Interviewer: A phenylalanine sits on a helix beside a strand of our target, a bacterial Roadblock/LAMTOR2 domain-containing protein. Here is the target sequence: MPFKAILKTLVEKTRGATGAILLDWEGEAVADFSKISDIDLPAIGAHKDIILNRTRDALTRLKGENMSPNAFIGDGVKTIGISTELAKIALSTIKEGYYLVVTMEKNKPLGMAFFESKKAIKDIEREMG

The starting minibinder has 63 residues: MKIIFYVVSVLKGDEFKDVYDGIETIEETLKLLKEAEKKYKDIQVVLVIVFEDGTKIYILLNN

Computed backbone of the complex, before any changes:
């Protein structure tokens, strides 16, 4: 219940957001909130491996240039935006292997999603203990 | 999946503004990232990775 309230606030404060889902380390939904009833938030969560694999490929190419210790691999990537022909998503990593996914209208900028996700993550992590 | 090019952007408010576009090598990307962080100290610098299928990944560098 408290997680859903945090997700609701996140979506309501983020112009262009259509929904949000909190996933555990196994990719199972812990909580979700959607403004529109026809979004399949659990299916979006199942695409997280594709997202992470493409991000990993990119970071691997950067690693050879001594990029990773100060940006990604020691501390982890906190928030990633993904834009395809089919979807616009902000993905954020949380402690204990949890993930926050925010879905966006395709014509809306990701920047607000990044900003509001940082705030929501603080609330989520506080609730997790 | 093949990376076509890189973009260095800044997040100004809720919008991305491209600073260096069409970067084809990782060496030049790292150089330009350092330049952008130096020039835009109080603004979030973002690495954008463009894949051949049109997918874009935006990575917020830690500041």
């Amino acid at each position: 219940m408290p997680f859903k309230a945090i997700l609701k606030t996140l979506v309501e404060k983020t112009r262009g957001a259509t929904g949000a889902i909190l996933l555990d380390w196994e990719g199972e939904a812990v909580a979700d909130f959607s403004k529109i009833s026809d979004i399949d938030l659990p299916a979006i969560g199942a695409h997280k491996d594709i997202i992470l694999n493409r991000t990993r490929d990119a970071l691997t190419r950067l690693k050879g240039e001594n990029m990773s210790p100060n940006a990604f691999i020691g501390d982890g990537v906190k928030t990633i935006g993904i834009s395809t022909e089919l979807a616009k998503i902000a993905l954020s990593t949380i402690k204990e292997g949890y993930y926050l996914v925010v879905t966006m209208e395709k014509n809306k900028p990701l920047g607000m999603a990044f900003f509001e996700s940082k705030k929501a993550i603080k609330d989520i992590e506080r609730e997790m203990g | 999946m093949k990376i076509i090019f890189y973009v260095v952007s800044v997040l100004k408010g809720d919008e991305f503004k491209d600073v260096y576009d069409g970067i084809e090598t990782i060496e030049e990307t790292l150089k330009l990232l350092k330049e952008a962080e130096k020039k835009y100290k109080d603004i979030q610098v973002v690495l954008v990775i463009v894949f051949e299928d049109g997918t874009k990944i935006y990575i917020l560098l830690n500041n």

How do they meet?

Designer: The binder's fourth strand pairs with target T79, G81 and S83. That phenylalanine, F114, lies to one side, and a target helix bearing R54 and L62 to the other. All structures and binding effects here are computed, not measured.

Interviewer: What does the swap L60E do in that fourth strand?

Designer: It is predicted to strengthen binding and becomes the current lead. Glutamate keeps leucine's contacts with target T79 and F114, adds hydrogen bonds to T79 and the K78 backbone, and forms a salt bridge with K118. An acid plausibly suits this lysine-flanked spot.

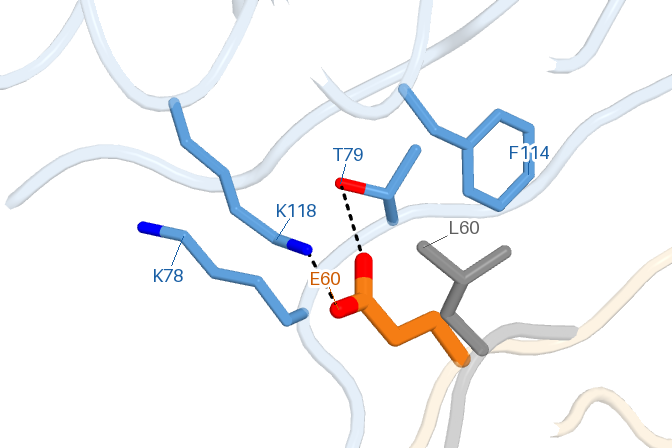
L60E beside target K78, T79, F114 and K118, with the old side chain gray, the new one orange and target residues blue. These views use one predicted model apiece and draw its polar contacts as dashes; a bond that most other predictions lack is treated as absent in the text.

Interviewer: And L11Q, in the first strand?

Designer: It ranks lower, so leucine stays. Packing against target G111 gives way to a hydrogen bond with its backbone, and binder Q44 loses target F114 and K118. The polar contact seems a poor trade.

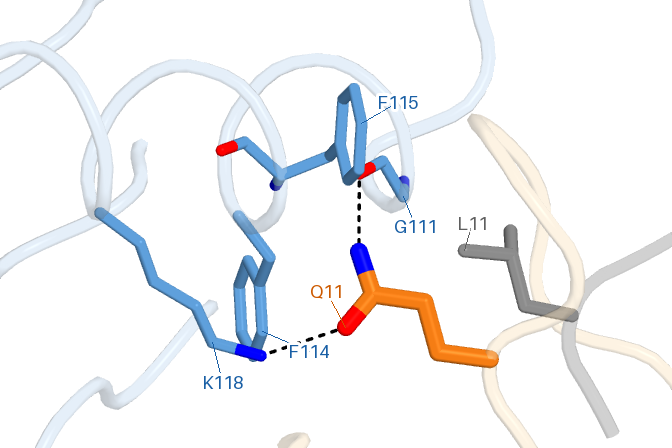
L11Q near target G111, F114 and F115.

Interviewer: What about D14E, E15T and L30M together?

Designer: Predicted affinity holds level, and none is kept. The longer acid at loop position 14 reaches target R15 for a salt bridge but leaves P109. Binder positions 15 and 30 retain their target partners, P109 and L62.

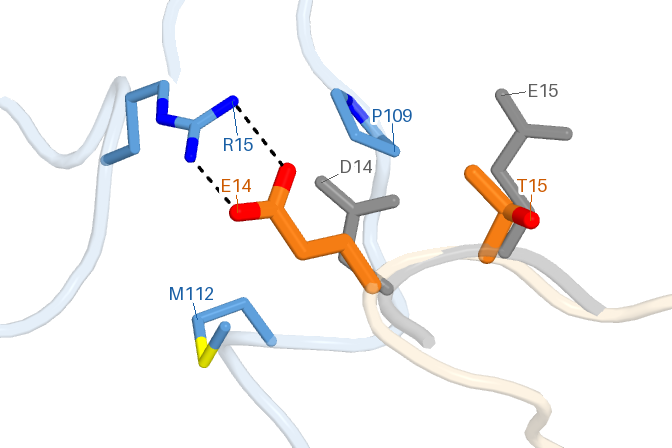
D14E and E15T with target R15, P109 and M112.

Interviewer: How does I26S fare, in the binder's helix?

Designer: It ranks about the same and is set aside. Serine still touches target L62, suggesting that this contact does not need isoleucine's bulk.

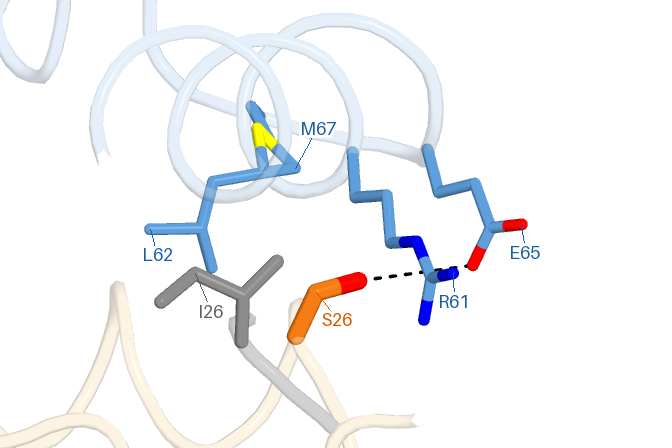
I26S near target R61, L62, E65 and M67.

Interviewer: And Y6F with E60I?

Designer: The pair underperforms in silico and is dropped. Binder F6, in the first strand, settles against target L62, but I60 keeps only target F114, giving up the salt bridge and backbone hydrogen bonds. Lost strand pairing may be the cost, though neither swap is isolated.

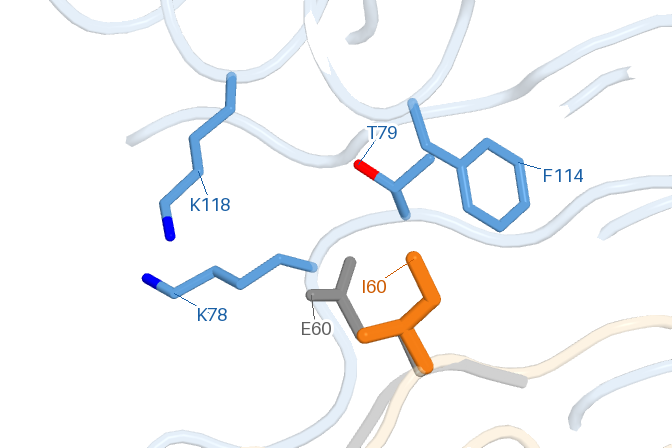
E60I beside target K78, T79, F114 and K118.

Interviewer: What comes of I26M, Y58F and L61I?

Designer: The ranking hardly moves, so the current lead stands. Binder M26 adds target R61, and F58 adds F114 while staying paired with G81. Meanwhile, binder I61 finds no lasting partner and E60 loses target K78. Gains and losses may cancel.

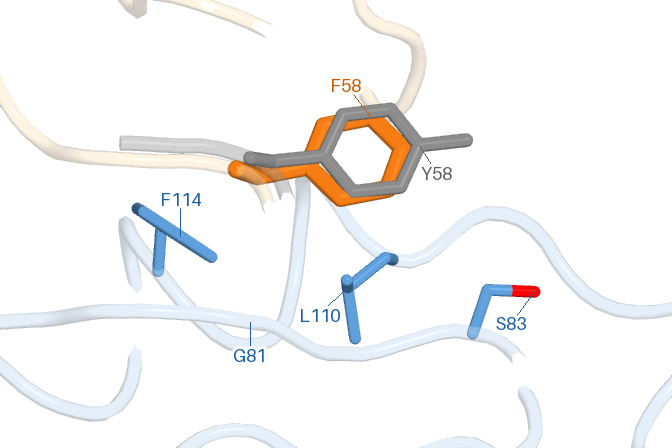
Y58F among target G81, S83, L110 and F114.

Interviewer: How about I3L, I57P and N62L?

Designer: Predicted affinity falls sharply, and all are discarded. The original residues touch target R61, R54, G76 and K78, but the variant cannot be placed reliably. Proline lacks an amide hydrogen and could distort the fourth strand, although the two loop swaps may contribute.

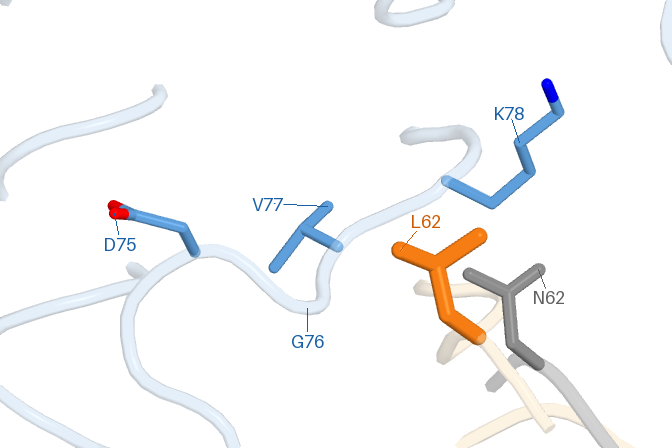
N62L near target G76, V77 and K78.

Interviewer: What happens with M1D, Y58Q and N62Y?

Designer: They roughly tie with the current lead and are not adopted. Binder D1 forms a salt bridge with target R54, and Y62 adds target V77. Binder Q58 keeps its backbone bond but loses the ring's packing against target G81 and L110, perhaps offsetting those gains.

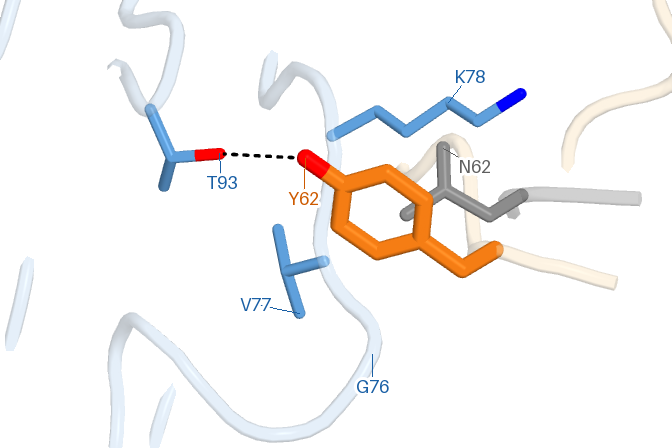
N62Y beside target G76, V77 and K78.

Interviewer: And M1Q with L11F?

Designer: That step ranks far lower and is rejected. The old side chains rest against target R54 and G111, respectively. With no trustworthy arrangement for the new complex, contacts cannot explain the drop.

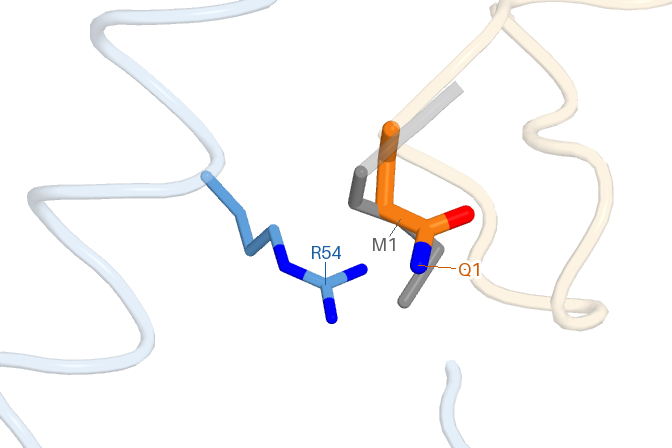
M1Q beside target R54.

Interviewer: What do the smaller side chains of L30T and V46A do?

Designer: They are predicted to weaken binding, so neither stays. Binder T30 only grazes target L62, where leucine makes fuller contact, and A46 in the third strand loses a faint touch on target F114. Thinner hydrophobic packing on both flanks is a possible cause.

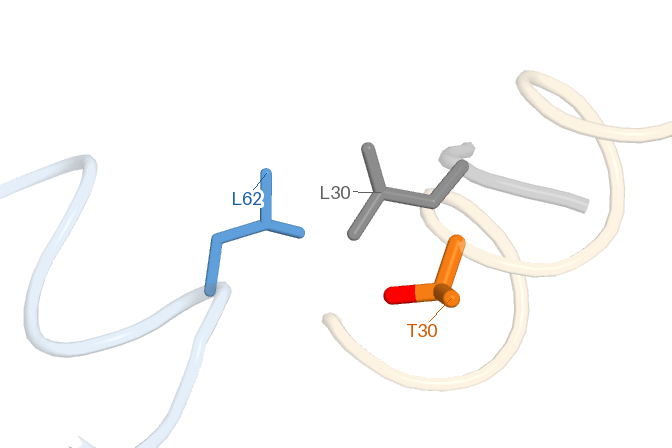
L30T beside target L62.

Interviewer: How do L30Y, G54Q and E60L compare?

Designer: They perform about equally with the current lead in silico, and it stays. Binder Y30 and Q54 merely brush the target. Binder L60 loses the salt bridge to target K118 but keeps F114 and the T79 backbone bond, so that bridge appears dispensable in this combination.

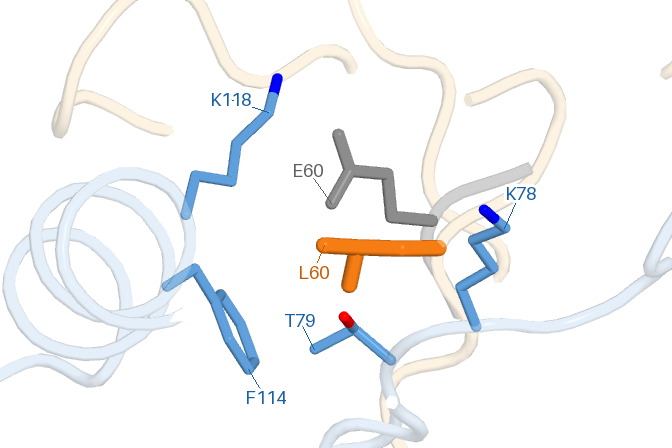
E60L with target K78, T79, F114 and K118.

Interviewer: And F16L with L30F?

Designer: Predicted affinity falls, and the pair is dropped. In the current lead, second-strand F16 spans target L110, G111 and F114, while binder L30 meets target L62. Leucine at 16 might cover less of its patch, but the variant's placement is too uncertain to tell.

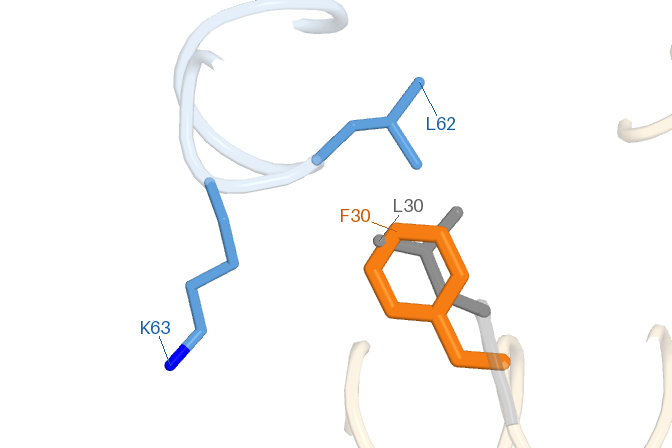
L30F near target L62 and K63.

Interviewer: What about I26P and Q44D?

Designer: Together they outperform in silico and become the current lead. Binder P26 keeps target L62. At loop position 44, a salt bridge to target K118 replaces a hydrogen bond to it and contact with F114. Binder L11 also gains target F114, and binder D14 shifts toward target M112 and F115. Charge pairing may help, but the swaps share the credit.

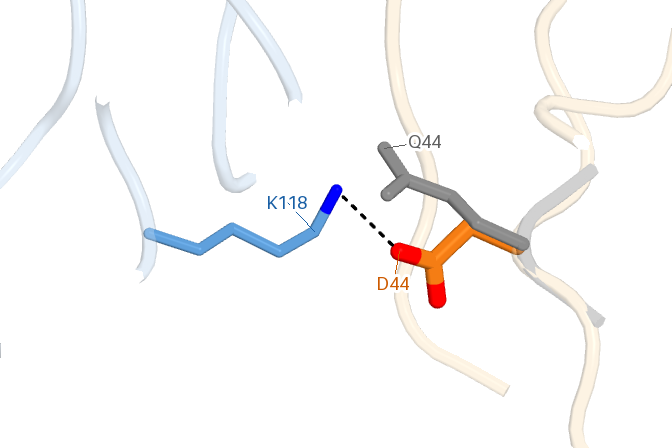
Q44D beside target K118, with the old binder laid onto the new pose.

Interviewer: How do F5Y, F51Y and I57L fare?

Designer: They rank higher, and all carry forward. Binder L57 keeps target R54 and I82 and adds I80, possibly fitting better between the target's helix and strand. Binder Y51 lies against target R54 as phenylalanine does, and position 5 has no stable target contact either way. Their separate effects are unknown.

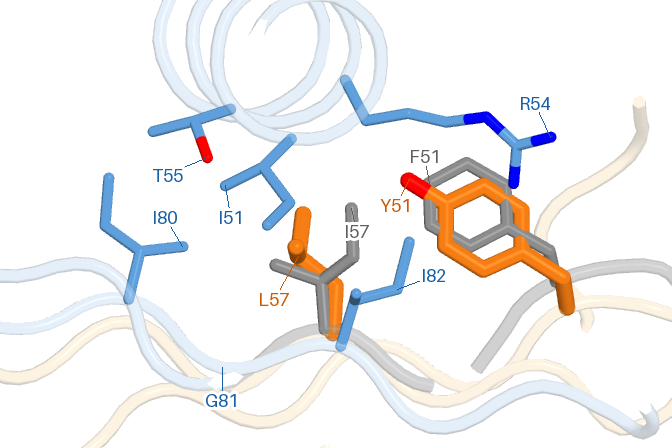
I57L and F51Y among target R54, I80 and I82.

Interviewer: And T55Y, L57Y and E60I, all in the fourth strand?

Designer: This step underperforms heavily in silico and is discarded. Binder Y55 loses target I82, Y57 adds target I51, and I60 loses the K118 bridge and T79 packing. Its backbone bonds survive, so the contacts hardly explain so large a fall. Crowding by two new rings is one possibility.

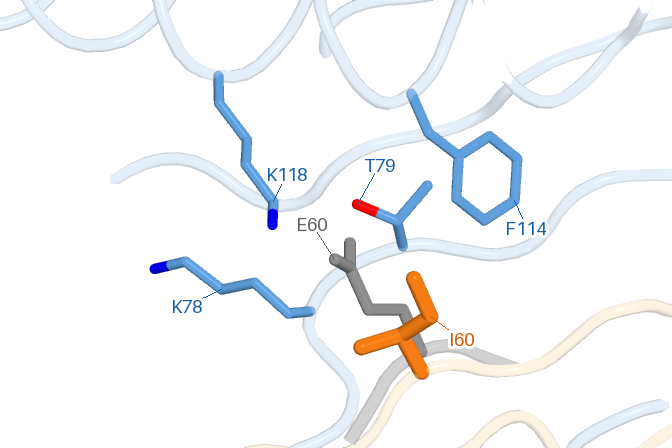
E60I near target K78, T79, F114 and K118.

Interviewer: What follows from L30V, E60G and N62P?

Designer: Predicted affinity rises, making this the current lead. Binder V30 engages target L62, E65 and M67, where leucine by now only skims L62. Binder G60 retains just the backbone bond to target T79, and P62 rests on target G76 without asparagine's hydrogen bonds. Better helix packing or a stiffer loop may outweigh the lost polar contacts; glycine itself need not be helping.

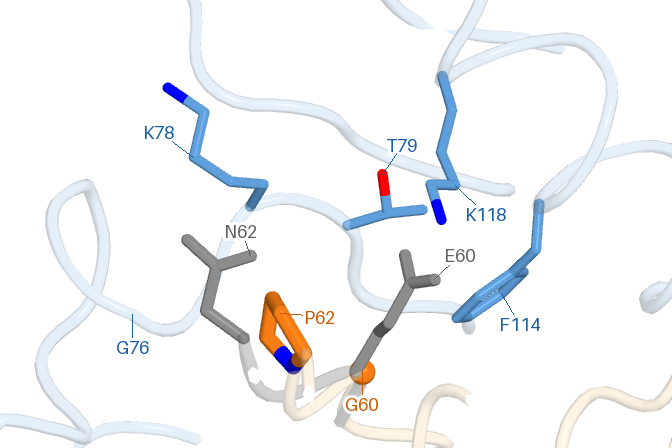
E60G and N62P with target G76, T79, F114 and K118.

Interviewer: What about D44Y, K56S and Y58L?

Designer: They rank lower and are not kept. Binder Y44 trades the salt bridge with target K118 for contact with F114, and binder L58 no longer reaches target L110 or F114. Binder S56 preserves the backbone bond to target S83. The missing charge or the missing ring at 58 could be responsible.

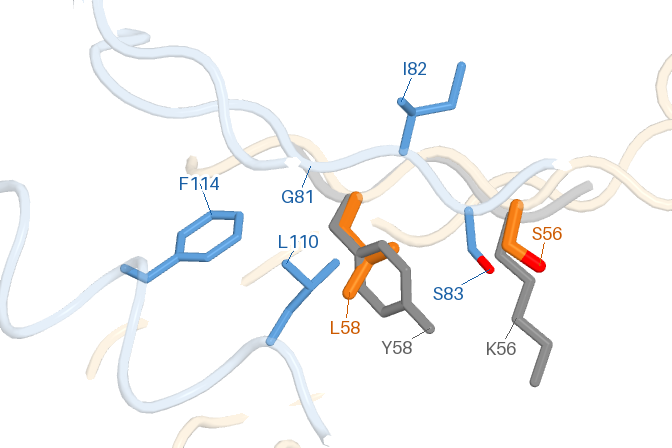
Y58L and K56S beside target G81, S83, L110 and F114.

Interviewer: And T55S with K56P?

Designer: The pair is predicted to weaken binding, so the current lead stays. Proline cannot donate a backbone hydrogen bond, and the pairing with target S83 disappears. Binder S55 and L57 both lose target I82, which suggests that this end of the strand loosens.

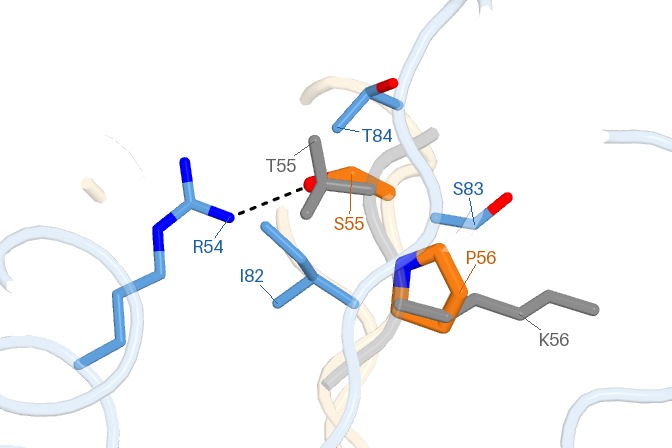
K56P and T55S near target R54, I82, S83 and T84.

Interviewer: Which design comes out best overall?

Designer: The one carrying F5Y, I26P, L30V, Q44D, F51Y, I57L, L60G and N62P, with position 60 passing through glutamate on the way. It ranks far higher than the start, and its interface is predicted with confidence. Its sequence is: MKIIYYVVSVLKGDEFKDVYDGIETPEETVKLLKEAEKKYKDIDVVLVIVYEDGTKLYIGLPN

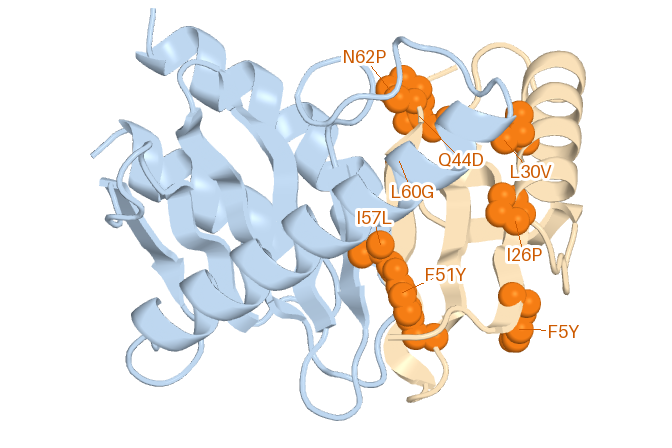
The whole final complex, with the target pale blue, the binder pale orange and side chains that differ from the start as orange spheres.

Interviewer: So what does this target want from a binder?

Designer: The predictions favor a strand whose positions 56, 58 and 60 pair with target S83, G81 and T79, with packing on both sides. Toward target F114, they favor binder leucine at 11, aromatic rings at 16 and 58, and an acid at 44 facing target K118. On the other side, they favor binder leucine at 57 against target I80 and I82, a ring at 51 against target R54, and valine at 30 by target L62 and M67. Most of these preferences come from grouped swaps, so they are tentative.

Binder position 26 is tolerant. Position 60 depends on context: glutamate outranks leucine as a single swap, yet glycine serves in a design with an acid at 44. The predictions argue against glutamine at 11, and against combinations that put phenylalanine at 11, isoleucine at 60, tyrosines at both 55 and 57, or proline within the pairing strand at 56 or 57.